Client: The target is a four helix bundle protein from Bacteroidota.

Target sequence: MFGKESIIQVKSFEFSVRIIRMYQWLCKEHNIYSLADQILRSGISIGSNVEEATGGLTKREFTAKIGIAYKEARETRYWLRLLGATEYFDKETFDSMLFDCEELVKILGSIQKTSLGNLLKEKLELKAKNIDEA

Starting nanobody, numbered sequentially: QWQLVESGGGLVQAGGSLRLSCTASGFTFERNVMGWYRQTAGNEREWVAFISLTGSTLYADSVKGRFTISRDNAKNTVYLQMNSLKPEDTAVYYCATHDYNYGLRRSDYAYWGQGTPVTVSS

Consultant: All structures and effects on binding here are a prediction model's presumably reasonable guesses, not measurements.

Client: The first round puts aspartate in place of the binder's Gly103, in CDR3. What happens?

Consultant: It underperforms in silico. Gly103 hydrogen-bonds through its backbone to target Arg18. Aspartate might seem a natural partner for arginine, but the variant has no reliable placement, perhaps because the loop needs glycine's flexibility. The starting design remains the reference, our best so far.

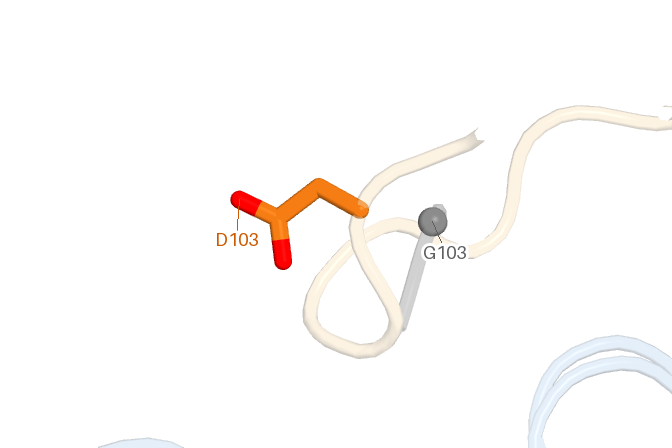
Aspartate in place of Gly103, with old in gray, new in orange and no target residue (blue in close-ups) near enough to draw. These views use one predicted model apiece and draw its polar contacts as dashes; the text counts only contacts that most of the models share.

Client: What about asparagine in place of Ser56, in CDR2?

Consultant: That is a predicted gain, and it becomes the reference. Serine hydrogen-bonds to target Lys106; asparagine keeps that bond and adds one to target Glu103. Its longer amide, both donor and acceptor, seems suited to bridging these oppositely charged neighbors.

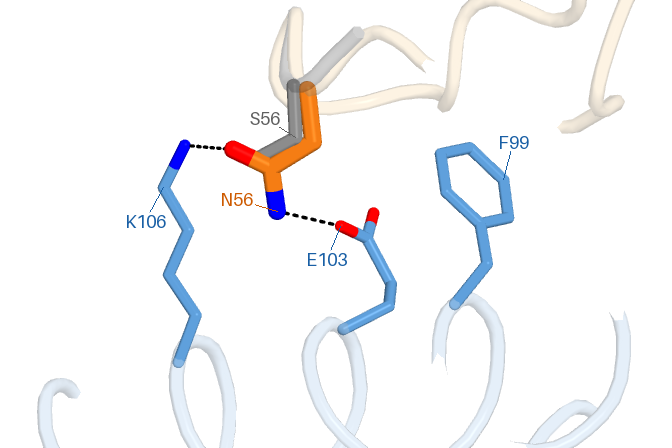
Asparagine in place of Ser56, beside target Phe99, Glu103 and Lys106.

Client: And phenylalanine in place of Leu58, also in CDR2?

Consultant: It is predicted to impair binding severely. Leucine rests against target Asp95 and Phe99, whereas the variant cannot be docked with confidence. A rigid ring may be too bulky here.

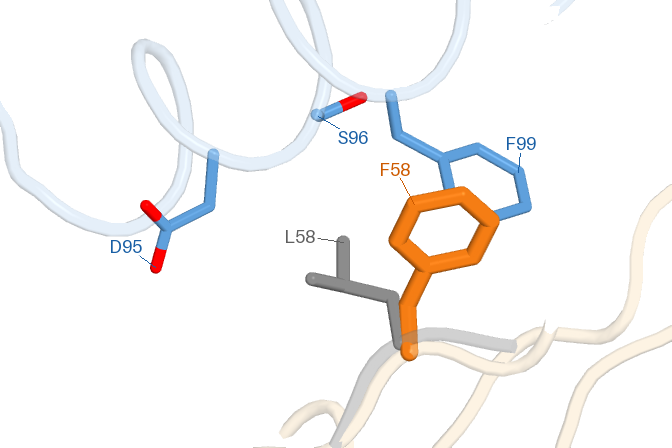
Phenylalanine in place of Leu58, overlaid on the reference pose near target Asp95 and Phe99.

Client: How does asparagine fare in place of CDR2's Ile51?

Consultant: A large predicted loss. Isoleucine only grazes target Phe99, so contacts hardly explain why the complex becomes uncertain. This position usually faces a nanobody's core, where a polar group could unsettle the loop.

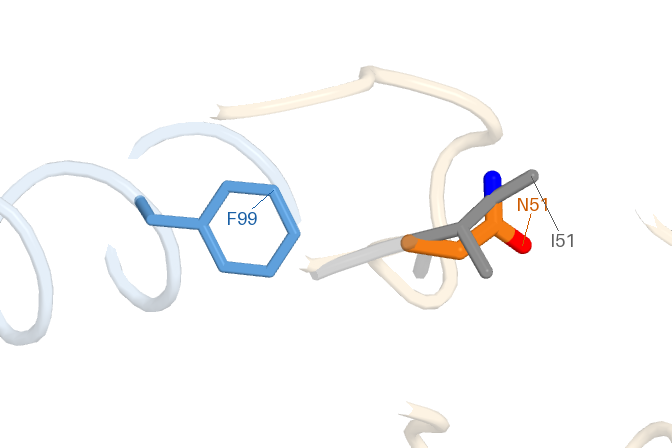
Asparagine in place of Ile51, overlaid on the reference pose near target Phe99.

Client: What does tyrosine do in place of Arg106, in CDR3?

Consultant: It is predicted to destabilize the complex greatly. Despite lying near the target's positive Arg18, the arginine forms a salt bridge with target Asp100 and a hydrogen bond with target Ser96. Neutral tyrosine cannot replace that charge pairing, which may be why no dependable arrangement emerges.

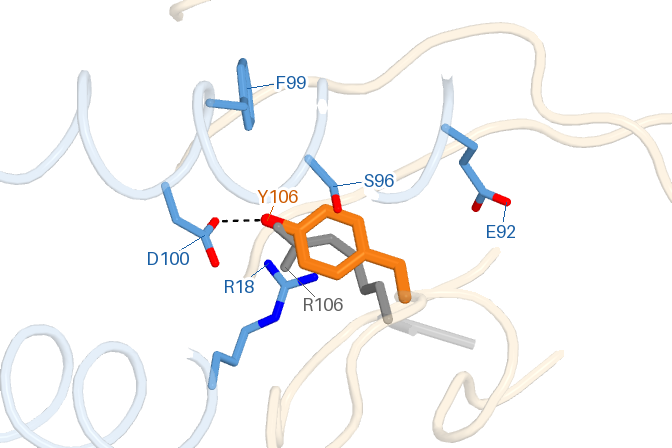
Tyrosine in place of Arg106, with target Arg18, Ser96 and Asp100.

Client: And lysine in place of Thr54, in CDR2?

Consultant: It underperforms badly in silico. Threonine nestles against target Glu103 and Lys106, hydrogen-bonding to both through backbone and side chain. The variant's position is unresolved; a long, positive side chain probably disrupts this network and repels the target's lysine.

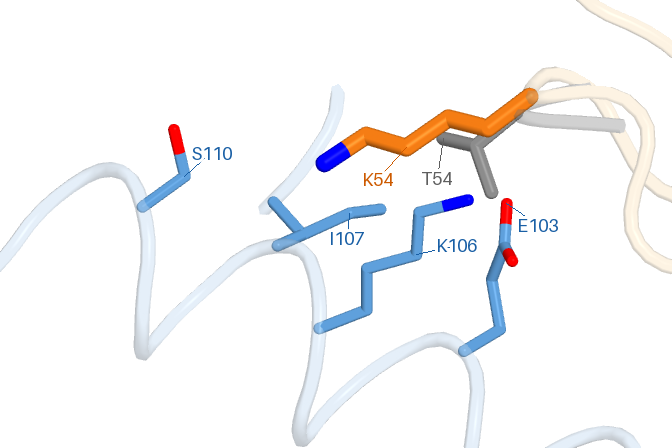
Lysine in place of Thr54, overlaid on the reference pose near target Glu103, Lys106 and Ile107.

Client: Back in CDR2, how about methionine in place of Leu58?

Consultant: The predicted loss is large. Methionine meets the same target residues as leucine, Asp95 and Phe99, so the contacts don't explain it. Taken with phenylalanine, it suggests that leucine's branched shape matters beyond its hydrophobicity.

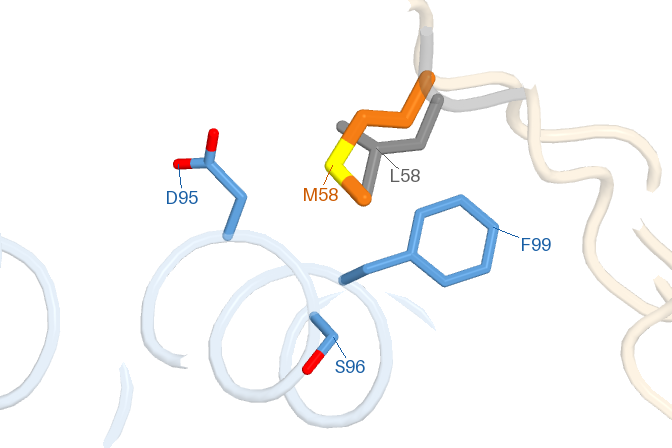
Methionine in place of Leu58, beside target Asp95, Ser96 and Phe99.

Client: This round has proline in place of Arg105, in CDR3.

Consultant: That is predicted to be very harmful. Arginine only brushes target Thr93, yet the proline variant finds no convincing fit. Proline restricts the backbone and might misalign the binder's neighboring Leu104 and Arg106.

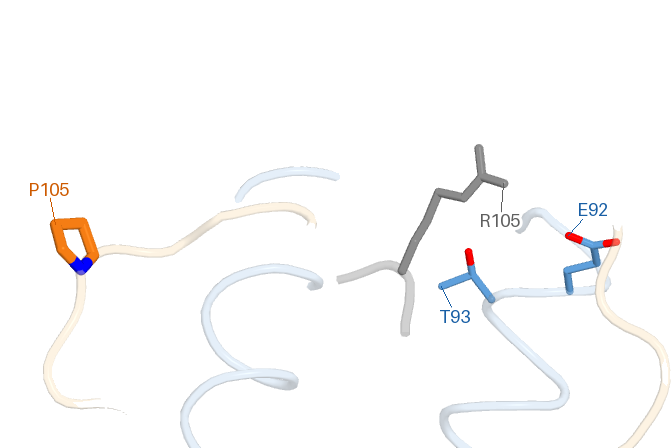
Proline in place of Arg105, overlaid on the reference pose near target Glu92 and Thr93.

Client: What about serine in place of CDR2's Leu53?

Consultant: Predicted binding is sharply impaired. Leucine lies against target Ile7, Lys11 and Glu103; with serine, the docking is doubtful. A small polar group presumably cannot cover the isoleucine and the carbon stems of those charged residues.

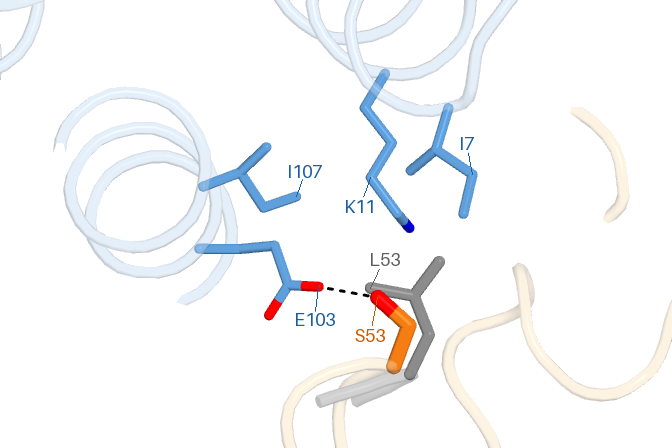
Serine in place of Leu53, with target Ile7, Lys11 and Glu103.

Client: And phenylalanine in place of Leu104, in CDR3?

Consultant: It underperforms by a wide margin in silico. Leucine sits among target Arg21, Met22, Trp25 and Thr93, while its backbone hydrogen-bonds to target Arg18. The variant has no trustworthy placement, suggesting that this pocket cannot take the larger, flat ring.

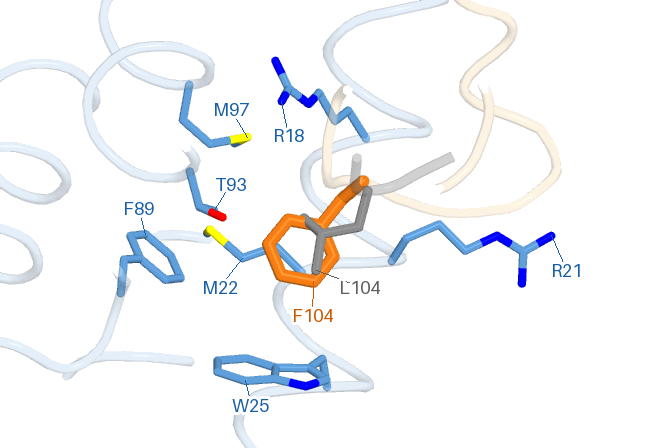
Phenylalanine in place of Leu104, among target Arg18, Arg21, Met22, Trp25 and Thr93.

Client: In CDR1, what comes of proline in place of Arg31?

Consultant: A steep predicted loss. Arginine leans on target Ile7 and hydrogen-bonds to the backbone of target Glu5, while its own backbone bonds to target Lys11. Proline leaves the complex ill-defined, possibly through lost reach or an altered backbone.

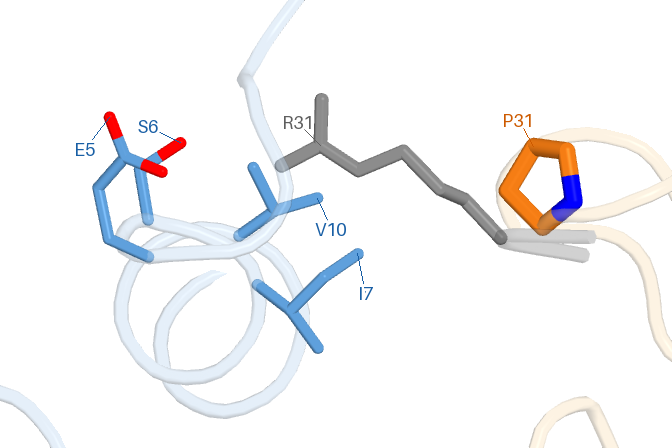
Proline in place of Arg31, near target Glu5, Ser6 and Ile7.

Client: And aspartate in place of that same Arg31?

Consultant: It too is predicted to be strongly destabilizing, with no settled binding geometry. Aspartate is short and could repel target Glu5. Both replacements remove the long side chain that reaches target Glu5 and Ile7, a plausible shared cause.

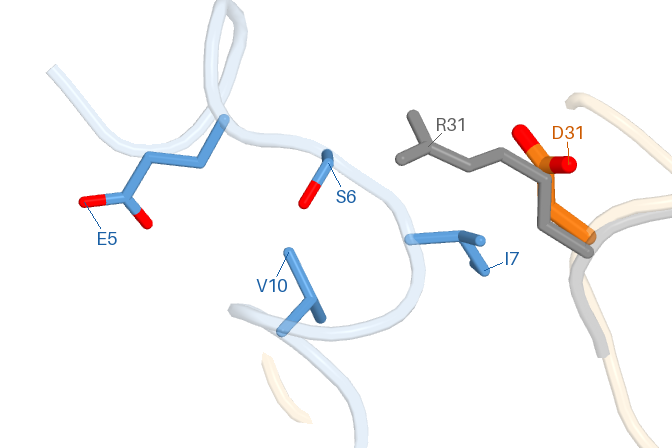
Aspartate in place of Arg31, overlaid on the reference pose near target Glu5 and Ile7.

Client: How does glycine do in place of Ser52, in CDR2?

Consultant: It outperforms the reference in silico and replaces it. Serine contacts target Phe99 and hydrogen-bonds to target Glu103, whereas glycine merely skims both. However, binder Asn56 now settles against that phenylalanine, so the added room or flexibility may outweigh the lost bond.

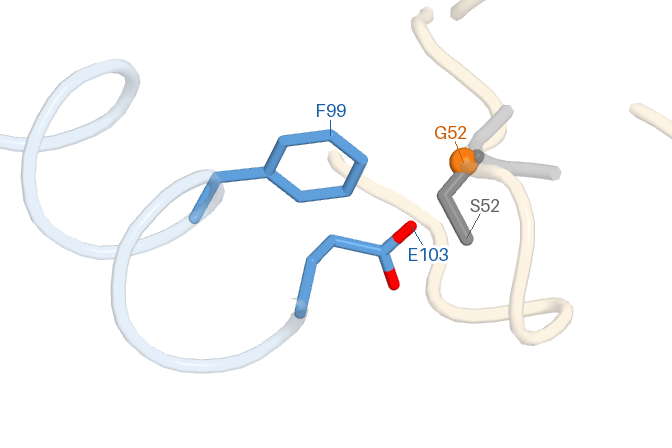
Glycine in place of Ser52, beside target Phe99 and Glu103.

Client: What about arginine in place of the binder's Asp99, in CDR3?

Consultant: It is predicted to improve binding and is carried forward. Aspartate has no consistent target contact, and arginine only just reaches target Glu14. Elsewhere, binder Asn101 gains contact with Glu14, and binder Arg106 gains a hydrogen bond to target Ser96. Reversing the charge near a glutamate may help seat the loop.

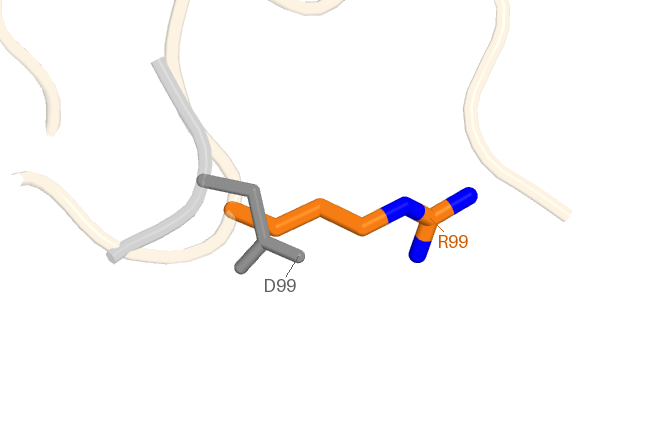
Arginine in place of Asp99, with no target residue near enough to draw.

Client: And leucine in place of CDR3's Arg106?

Consultant: That brings a major predicted loss. Leucine can form neither the salt bridge to target Asp100 nor the hydrogen bonds to target Ser96, and its placement is uncertain. As with tyrosine, the missing positive charge is a likely cause.

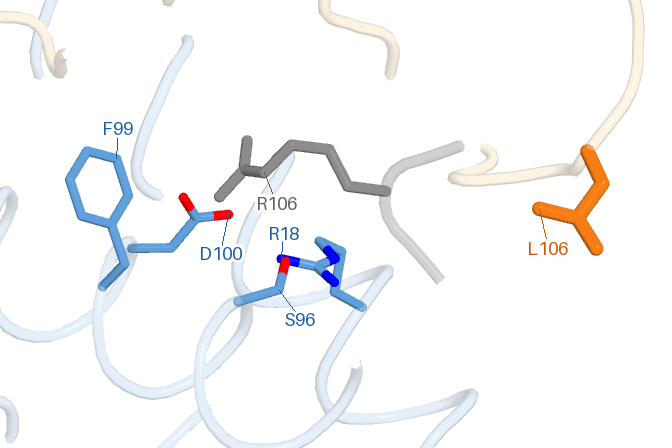
Leucine in place of Arg106, overlaid on the reference pose near target Arg18, Ser96 and Asp100.

Client: What follows from serine in place of Asn101, in CDR3?

Consultant: It is predicted to be harmful. Asparagine presses against target Glu14 and hydrogen-bonds to target Asp100. Serine, apparently too short, makes only glancing contact with target Glu14 and Arg18, and binder Arg106 loses a hydrogen bond to target Ser96.

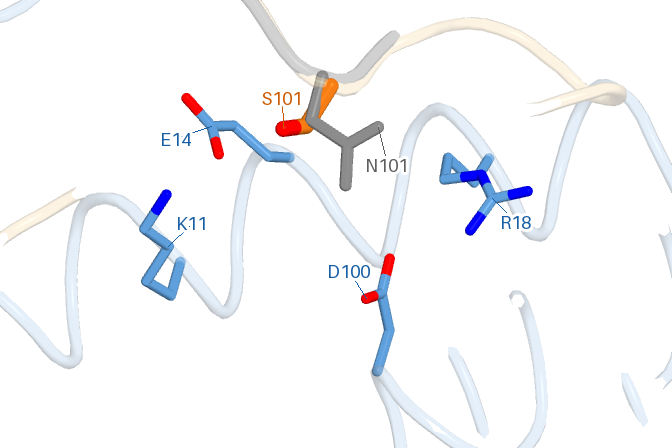
Serine in place of Asn101, with target Glu14, Arg18 and Asp100.

Client: And isoleucine in place of Leu53, in CDR2?

Consultant: It is predicted to be harmless but no real gain, so the reference keeps leucine. Both touch target Ile7 and Lys11 and make a backbone hydrogen bond to target Glu103; isoleucine also reaches target Ile107. Given serine's result, hydrophobic bulk seems to matter more here than exact branching.

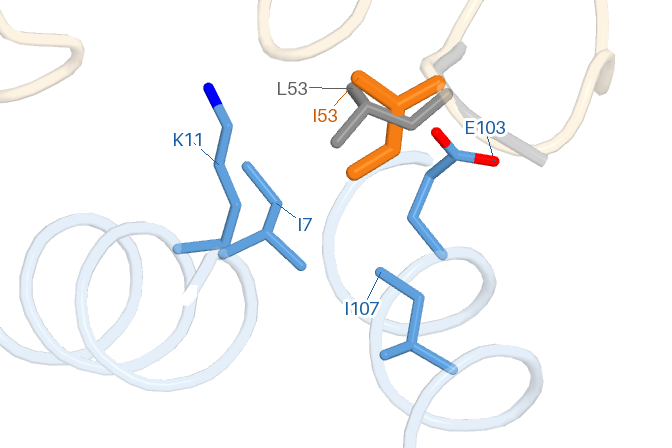
Isoleucine in place of Leu53, with target Ile7, Lys11, Glu103 and Ile107.

Client: Which design ranks highest overall?

Consultant: The one with glycine in place of Ser52, asparagine in place of Ser56 and arginine in place of Asp99. It far outperforms the start in silico, with a confidently modelled interface.

Its sequence is: QWQLVESGGGLVQAGGSLRLSCTASGFTFERNVMGWYRQTAGNEREWVAFIGLTGNTLYADSVKGRFTISRDNAKNTVYLQMNSLKPEDTAVYYCATHRYNYGLRRSDYAYWGQGTPVTVSS

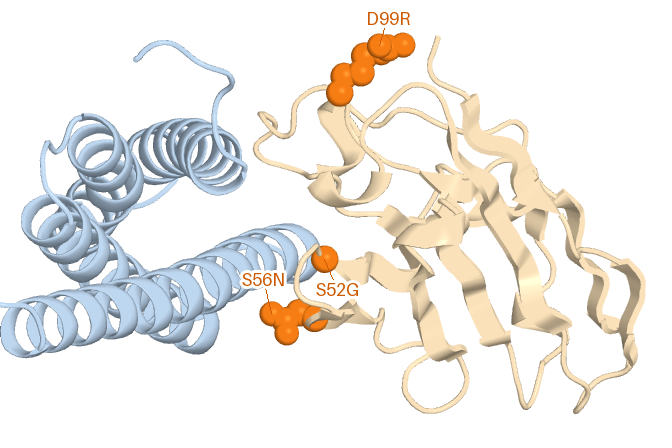
The whole final complex, target pale blue and binder pale orange, with side chains that differ from the start as orange spheres.

Client: So what does this target want from a binder?

Consultant: The predictions favor aliphatic side chains of fitting size: leucine at binder position 104 against target Met22 and Trp25, leucine at 58 against target Phe99, and leucine or isoleucine at 53 against target Ile7.

They also favor matched polar partners. Binder Thr54 and Asn56 engage target Glu103 and Lys106, binder Arg106 and Asn101 share target Asp100, and binder Arg31 reaches target Glu5. Glycine is preferred over serine at binder position 52 and over aspartate at 103, and arginine over aspartate at 99.

They argue against phenylalanine at binder positions 58 and 104, methionine at 58, lysine at 54, serine at 53 or 101, and giving up the arginines at 31 or 106. Even positions with little target contact need care: asparagine at binder position 51 and proline at 105 both bring large predicted losses.